Biochemist: This site on a phage tail protein mixes greasy strand residues with acidic and aromatic loops. How does a minibinder cover the nonpolar part while satisfying the charges beside it?

The target sequence is MDAIYFNNTPAINYGVVFLEDTYKELRKPAKVKEGLTNNWPDQNGTERDVATRVLETRTLTVPIMVEGTSEADFNLKHQAFVDWIVTAGYFDLKVQRTNRIYRLIYSDVSDYKDYYDHCTFNLILFDDYPHLKTPYA

The starting binder is NNSDDFNYLSYKIFGDNFLFEIGGYDFKVNLETKIMKAYRDGEHYVLPQEFYERAKEYLKDGKVDKEKIKELLKEVIKKIEQ

Co-folded model of the target and the binder:
Amino acid sequence: MDAIYFNNTPAINYGVVFLEDTYKELRKPAKVKEGLTNNWPDQNGTERDVATRVLETRTLTVPIMVEGTSEADFNLKHQAFVDWIVTAGYFDLKVQRTNRIYRLIYSDVSDYKDYYDHCTFNLILFDDYPHLKTPYA
Amino acid sequence: NNSDDFNYLSYKIFGDNFLFEIGGYDFKVNLETKIMKAYRDGEHYVLPQEFYERAKEYLKDGKVDKEKIKELLKEVIKKIEQ
Repeated sequence: MDAIYFNNTPAINYGVVFLEDTYKELRKPAKVKEGLTNNWPDQNGTERDVATRVLETRTLTVPIMVEGTSEADFNLKHQAFVDWIVTAGYFDLKVQRTNRIYRLIYSDVSDYKDYYDHCTFNLILFDDYPHLKTPYA
Repeated sequence: NNSDDFNYLSYKIFGDNFLFEIGGYDFKVNLETKIMKAYRDGEHYVLPQEFYERAKEYLKDGKVDKEKIKELLKEVIKKIEQ
């Protein structure tokens, strides 16, 4: 597995493991904010102002599992991770395989499923800095 | 996904964990710990090692042999429900 950190903490220390295809979500390009346009009725196409092309916030859906070696271990890891990420504000997700540090903030959870010693759910994260190209190392 | 449909298998891979849903059961096969478990209605079942050994052959090289896994998991469900 490729190294993934929440700030300086390995994800595995929280019991967190990412879905195999997480990298495609992290690489997804940001949408360009709507700028000035002219849709003249007597001309083909649209005139666009290219001087103001800036990016919208990305909304990332990141599937994870939280796993313990026992019910008790799972409860500790789950509590530690959730208590931290809900209150963390912006954090760095450091991803070795994409050679990037992403500045993200927790927003929500979807598709939560809970079992005896693990759970799975989607982390809904905002990337308010989609223009940053911070390398991992 | 229809979790009660024995003909429908869904799966996800989280590192060494392969998670499957079929027939109203959830399964977790962990290739690091070599433990296979089943889950349903708040109950959990640690499956005999022979089922793990059979399952791992269908999960080689990062590929899931869906049809063979499906047939194995149906057999496991029958054994659980006996």

Structural biologist: Each step tests a set of binder swaps against the baseline, the best design so far. Every structure and binding outcome here is a prediction from a modelled interface, with nothing measured.

Biochemist: Start with F14E and Y39F. Binder Phe14 lies against target Val17, Phe18, Leu19, Ile64, Met65 and Thr120. Binder Tyr39 rests on target Tyr115, Tyr116 and His118 and hydrogen-bonds to Asp117. Does this variant outperform the start?

Structural biologist: No, it is predicted to bind far worse, with no reliable placement. Burying a carboxylate in a greasy patch is probably costly, though Tyr39 also loses its hydroxyl.

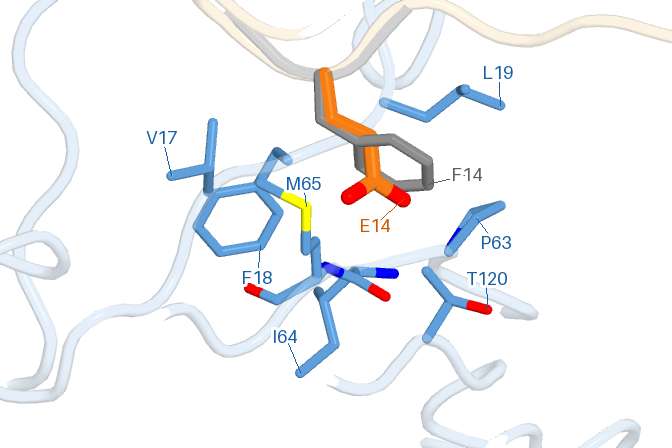
F14E, overlaid on the earlier pose near target Val17, Phe18 and Met65, with the old side chain gray, the new orange and target residues blue. Each close-up shows one of several predicted models, with close polar atoms joined by dashes; the text goes by what most predictions agree on, which may be fewer bonds.

Biochemist: Should L19I, K28R and N30M be avoided? Binder Leu19 touches target Met65, Lys28 meets target His118 and forms a salt bridge with Glu67, and Asn30 hydrogen-bonds to that glutamate.

Structural biologist: Together, yes: predicted binding drops sharply and the pose becomes uncertain. Methionine cannot replace asparagine's hydrogen bond, and the other swaps may fit poorly despite their similar chemistry.

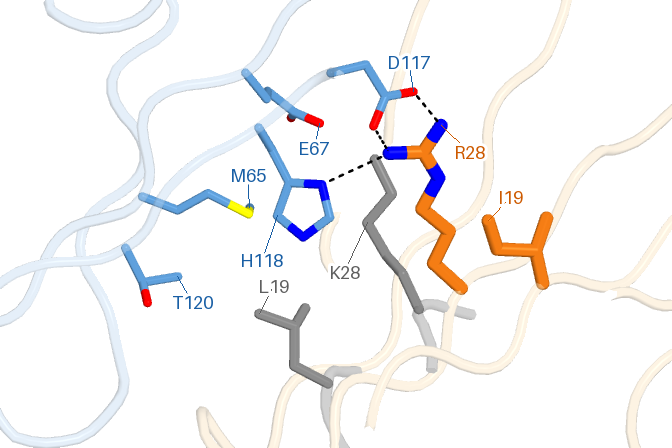
K28R and L19I near target Met65, Glu67 and His118.

Biochemist: Do K12A, I13D and K28F improve binding? Binder Lys12 touches target Leu19, Ile13 meets target Glu20 through packing and a backbone hydrogen bond, and Lys28 pairs with target Glu67.

Structural biologist: No, modelled binding is much worse, without a trustworthy pose. Adding an acid and removing lysines plausibly suits this acidic surface badly.

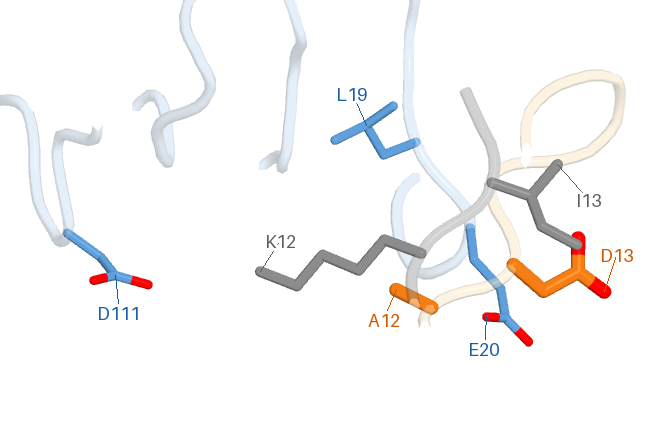
I13D and K12A near target Leu19 and Glu20.

Biochemist: Binder loop residue Thr33 and strand residues Ile35 and Met36 make no steady target contact. True or false: T33R, I35E and M36F would favor binding.

Structural biologist: True, by prediction, and this becomes the baseline. Arg33 forms a salt bridge with target Glu67 and lies against Thr69, while Glu35 and Phe36 still make no lasting contact. Arginine's reach and charge are the likeliest explanation, but the swaps arrive together.

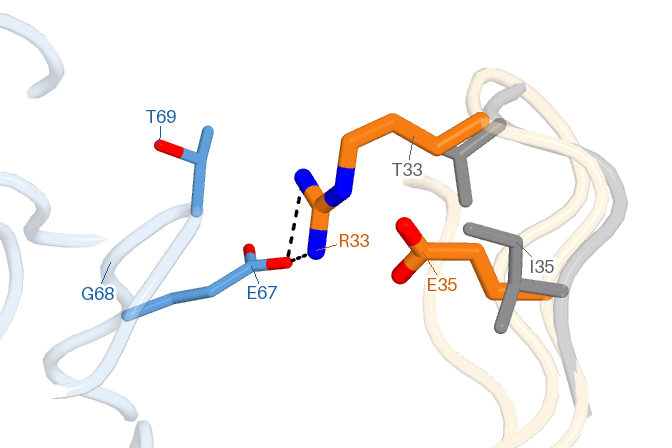
T33R and I35E with target Glu67, Gly68 and Thr69.

Biochemist: Now I13W, L19A and R33K. Binder Ile13 sits against target Glu20, binder Leu19 against target Met65, and Arg33 pairs with target Glu67. Does this beat the new baseline?

Structural biologist: No, it falls far behind in the predictions, with no dependable pose. Tryptophan may crowd the first strand, while alanine offers Met65 little cover.

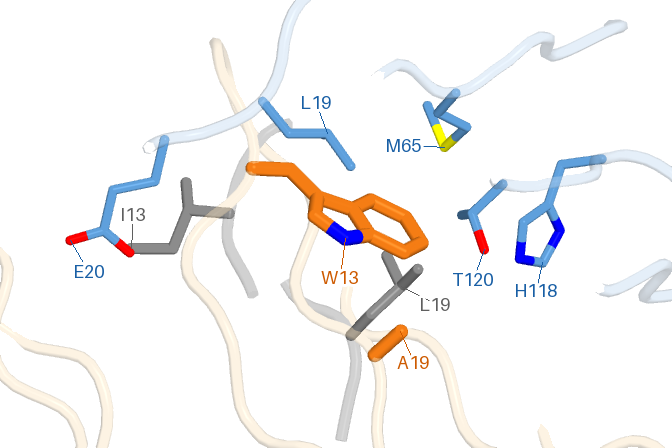
I13W and L19A near target Leu19, Glu20 and Met65.

Biochemist: Should we steer clear of N17S, D26T and N30E? Binder Asn17 touches target Met65, both asparagines hydrogen-bond to target Glu67, and Asp26 packs and hydrogen-bonds with target Tyr115.

Structural biologist: As a set, yes. Expected binding plunges and no convincing complex emerges. Glu30 would put a negative charge beside target Glu67, a plausible cause.

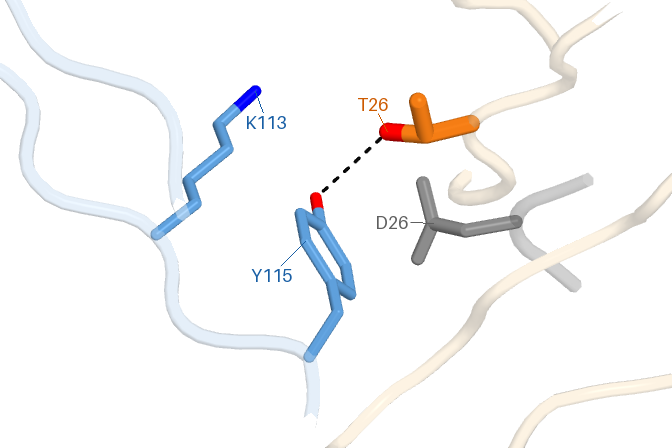
D26T near target Lys113 and Tyr115.

Biochemist: What about I13D, N17S and Y39F, in place of the binder residues contacting target Glu20, Met65 and Glu67, and the Tyr115 to His118 stretch? Does binding go up?

Structural biologist: No, it is predicted to fall. Asp13 keeps the backbone hydrogen bond but brings like charge near Glu20. Ser17 still bonds to Glu67 but leaves Met65, and Phe39 keeps the ring contacts without bonding to Asp117. Binder Lys28 gains packing against Glu67, while Arg33 loses its salt bridge. Several modest losses probably add up.

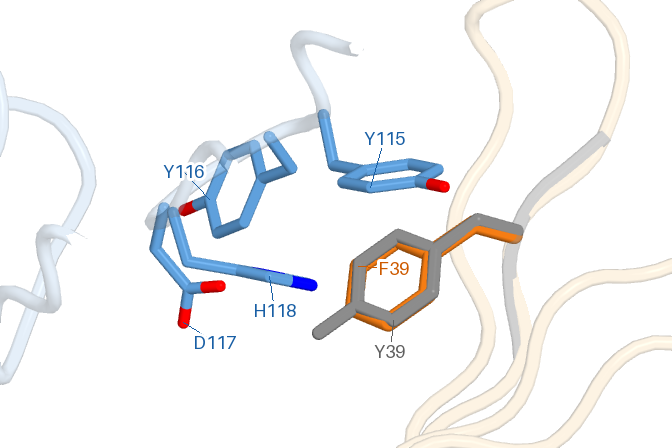
Y39F with target Tyr115, Tyr116, Asp117 and His118.

Biochemist: Binder Phe14 covers the greasy patch and Tyr39 the target's aromatic loop. True or false: F14Y with Y39S would favor binding.

Structural biologist: False; the pair is predicted to disfavor it strongly. Tyr14 loses target Val17 and Phe18, and Ser39 only grazes target Tyr115. Binder Ile13 also loses its packing on Glu20, and Asp26 its hydrogen bond to Tyr115. Serine seems too small to replace a ring.

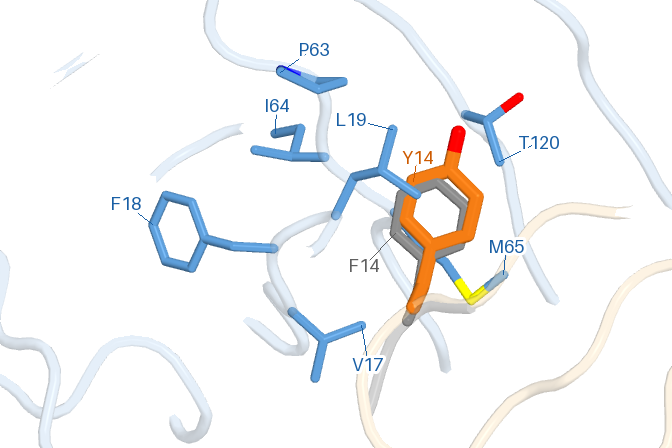
F14Y with target Val17, Phe18, Leu19 and Met65.

Biochemist: Take F14Y with R33K and K37T instead. Besides Phe14 on its patch, that changes binder Arg33 and Lys37, which pair with target Glu67 and Asp117 respectively. Does it outperform the baseline?

Structural biologist: No, it underperforms in the model. Tyr14 again misses target Phe18, perhaps because its hydroxyl fits poorly. Lys33 keeps the salt bridge and hydrogen-bonds to the target's Gly68 backbone, but Thr37 makes no steady contact. Binder Lys28 and Asn30 lose their polar links to Glu67, and Tyr39 its bond to Asp117, so a thinner polar network may contribute.

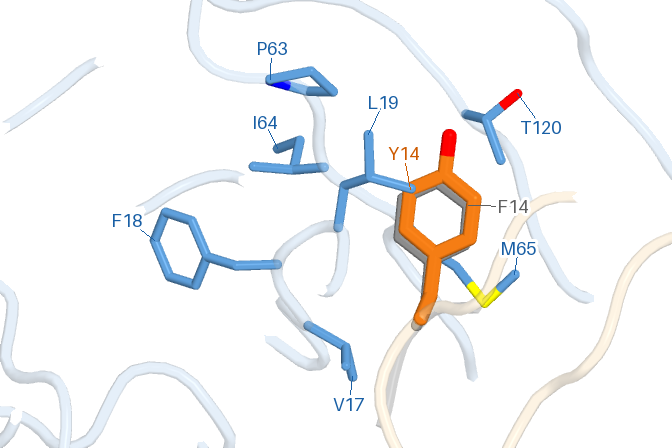
F14Y near target Phe18, Ile64 and Thr120.

Biochemist: Should F14T and Y39Q be avoided? They replace the binder rings lying on the target's Val17 and Met65 patch and its Tyr115 loop.

Structural biologist: Yes, computed binding drops steeply and the placement is unreliable. These polar side chains probably cannot supply the broad, flat surfaces of the rings.

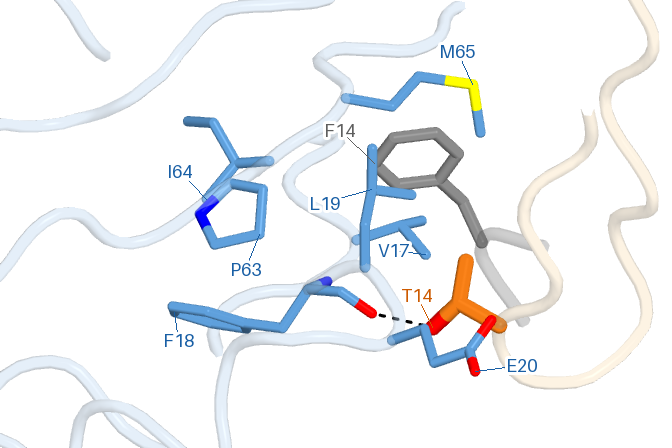
F14T near target Val17, Phe18 and Ile64.

Biochemist: Binder Lys28 and Arg33 both form salt bridges with target Glu67, and also touch His118 and Thr69 respectively. Do K28E and R33A help?

Structural biologist: No, predicted binding is far weaker, with no credible pose. Both positive partners disappear, and Glu28 would likely repel target Glu67 and Asp117.

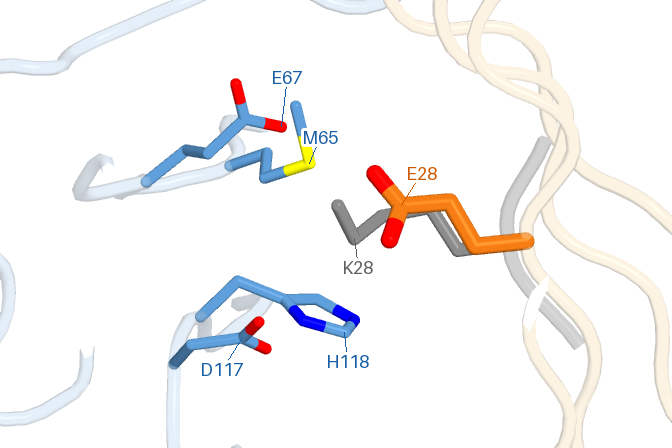
K28E near target Glu67, Asp117 and His118.

Biochemist: True or false: F14M, K28Q and N30R would favor binding. Binder Phe14 covers the nonpolar patch, while Lys28 and Asn30 engage target Glu67.

Structural biologist: False; the model strongly disfavors them and cannot settle on a pose. Methionine is greasy but lacks a ring's shape, and moving the charge from position 28 to 30 may misplace it. Neither explanation is isolated.

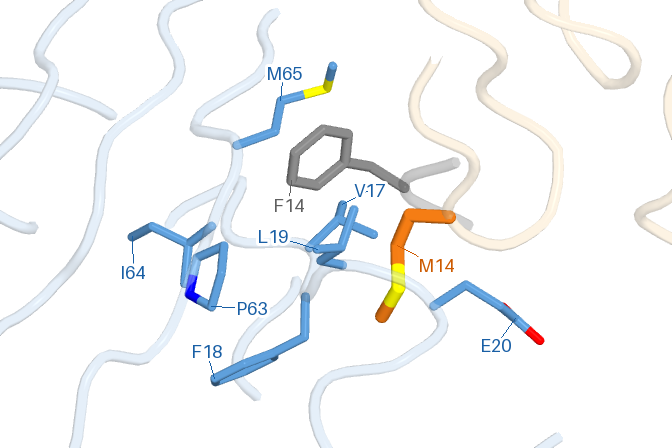
F14M, overlaid on the earlier pose near target Val17, Phe18 and Met65.

Biochemist: Consider L19Y and K28R, where binder Leu19 touches target Met65 and Lys28 meets Glu67 and His118. Does this variant come out ahead?

Structural biologist: No, it is predicted to trail badly, with an uncertain pose. Larger side chains may crowd this region. Arginine keeps the charge, so shape could matter, though K28R never appears alone.

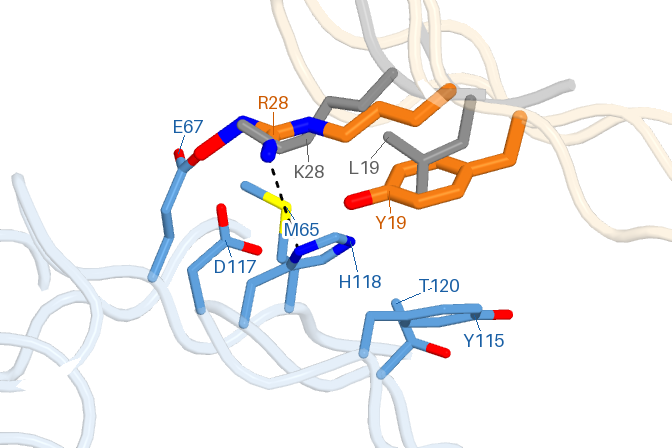
K28R and L19Y near target Met65, Glu67 and His118.

Biochemist: Are I13L, N17E and L19I swaps to avoid? Binder Ile13 meets target Glu20, Asn17 bonds to target Glu67, and both Asn17 and binder Leu19 touch Met65.

Structural biologist: In combination, yes. Expected binding falls a long way, and no pose is dependable. Glu17 facing Glu67 is the obvious suspect, but altered branching in the other residues could matter too.

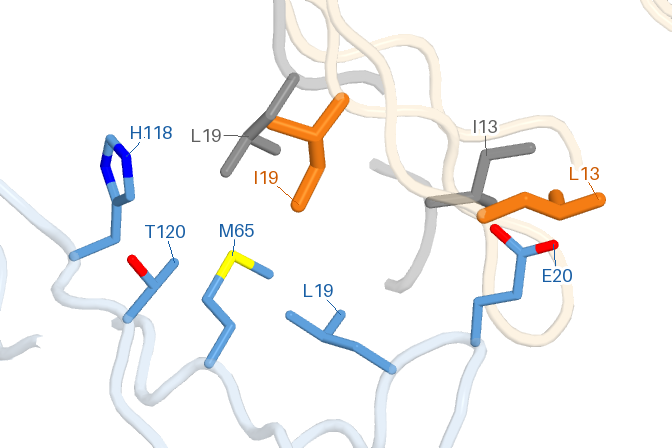
I13L and L19I near target Leu19, Glu20 and Met65.

Biochemist: Do N17T and L31K make it bind better? Binder Asn17 contacts target Met65 and Glu67, while loop residue Leu31 has no steady contact.

Structural biologist: Yes, predicted binding goes up, and this becomes the baseline. Thr17 keeps both contacts, and Lys31 makes no lasting one. Binder Leu19 now reaches target His118, and Lys28 adds packing on Glu67 and a salt bridge to Asp117, although Arg33 loses its bridge to Glu67. Threonine suits strands and offers both a methyl and a hydroxyl, while lysine may complement the acidic surface from afar. Either could be responsible.

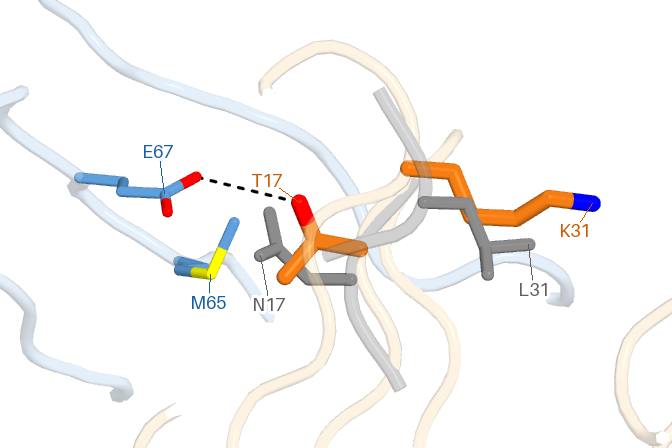
N17T and L31K with target Met65 and Glu67.

Biochemist: Binder Lys12 touches target Leu19, and Arg33 now lies against target Thr69, hydrogen-bonding to its backbone. True or false: K12L and R33L would favor binding.

Structural biologist: False; they are predicted to weaken it. Leu12 still touches target Leu19, but Leu33 hardly reaches Thr69, and binder Ile13 loses its packing on Glu20. Losing that hydrogen bond and the positive charges may explain it.

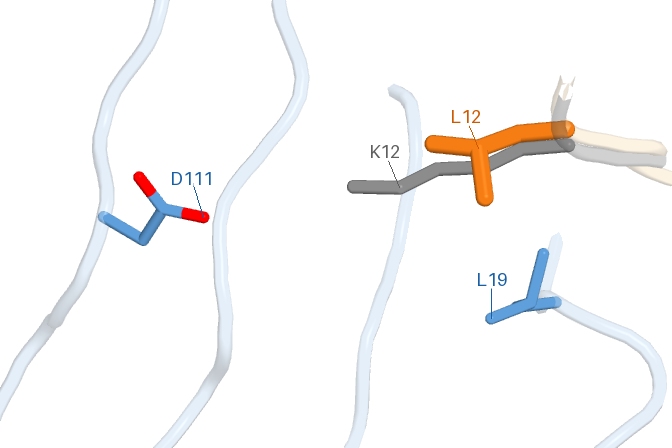
K12L near target Leu19 and Asp111.

Biochemist: Which design is best overall?

Structural biologist: The one carrying T33R, I35E, M36F, N17T and L31K. It is predicted to bind better than the start, with a confidently modelled interface.

Its sequence is NNSDDFNYLSYKIFGDTFLFEIGGYDFKVNKERKEFKAYRDGEHYVLPQEFYERAKEYLKDGKVDKEKIKELLKEVIKKIEQ

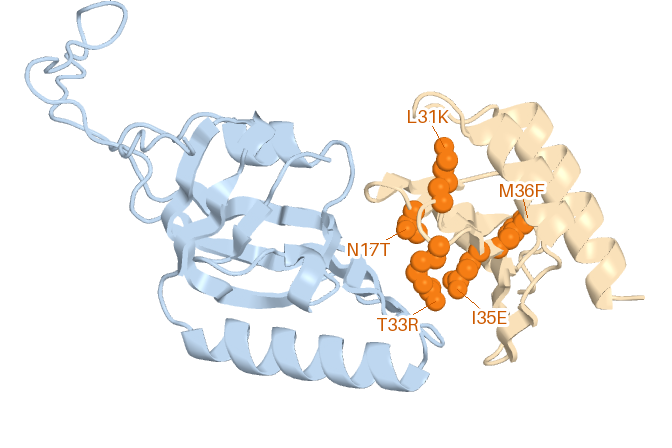
The whole final complex, with the target pale blue, the binder pale orange and side chains that differ from the start as orange spheres.

Biochemist: So what does this target want?

Structural biologist: The predictions favor phenylalanine at binder position 14, covering the patch around target Val17, Phe18 and Met65. They favor tyrosine at 39, its ring on the target's aromatic loop and its hydroxyl at Asp117. Binder Ile13 holds target Glu20, Leu19 covers Met65 and His118, and Asp26 bonds to Tyr115.

Around target Glu67 and Asp117, they favor hydrogen-bond donors and positive charge: binder Thr17, Asn30, Lys28 and Lys37, with Arg33 reaching target Thr69. They disfavor acids at binder positions 13, 14, 17, 28 and 30, loss of either ring, and reshaping Leu19 or Lys28. Because every step combines swaps, these preferences at individual positions remain inferences.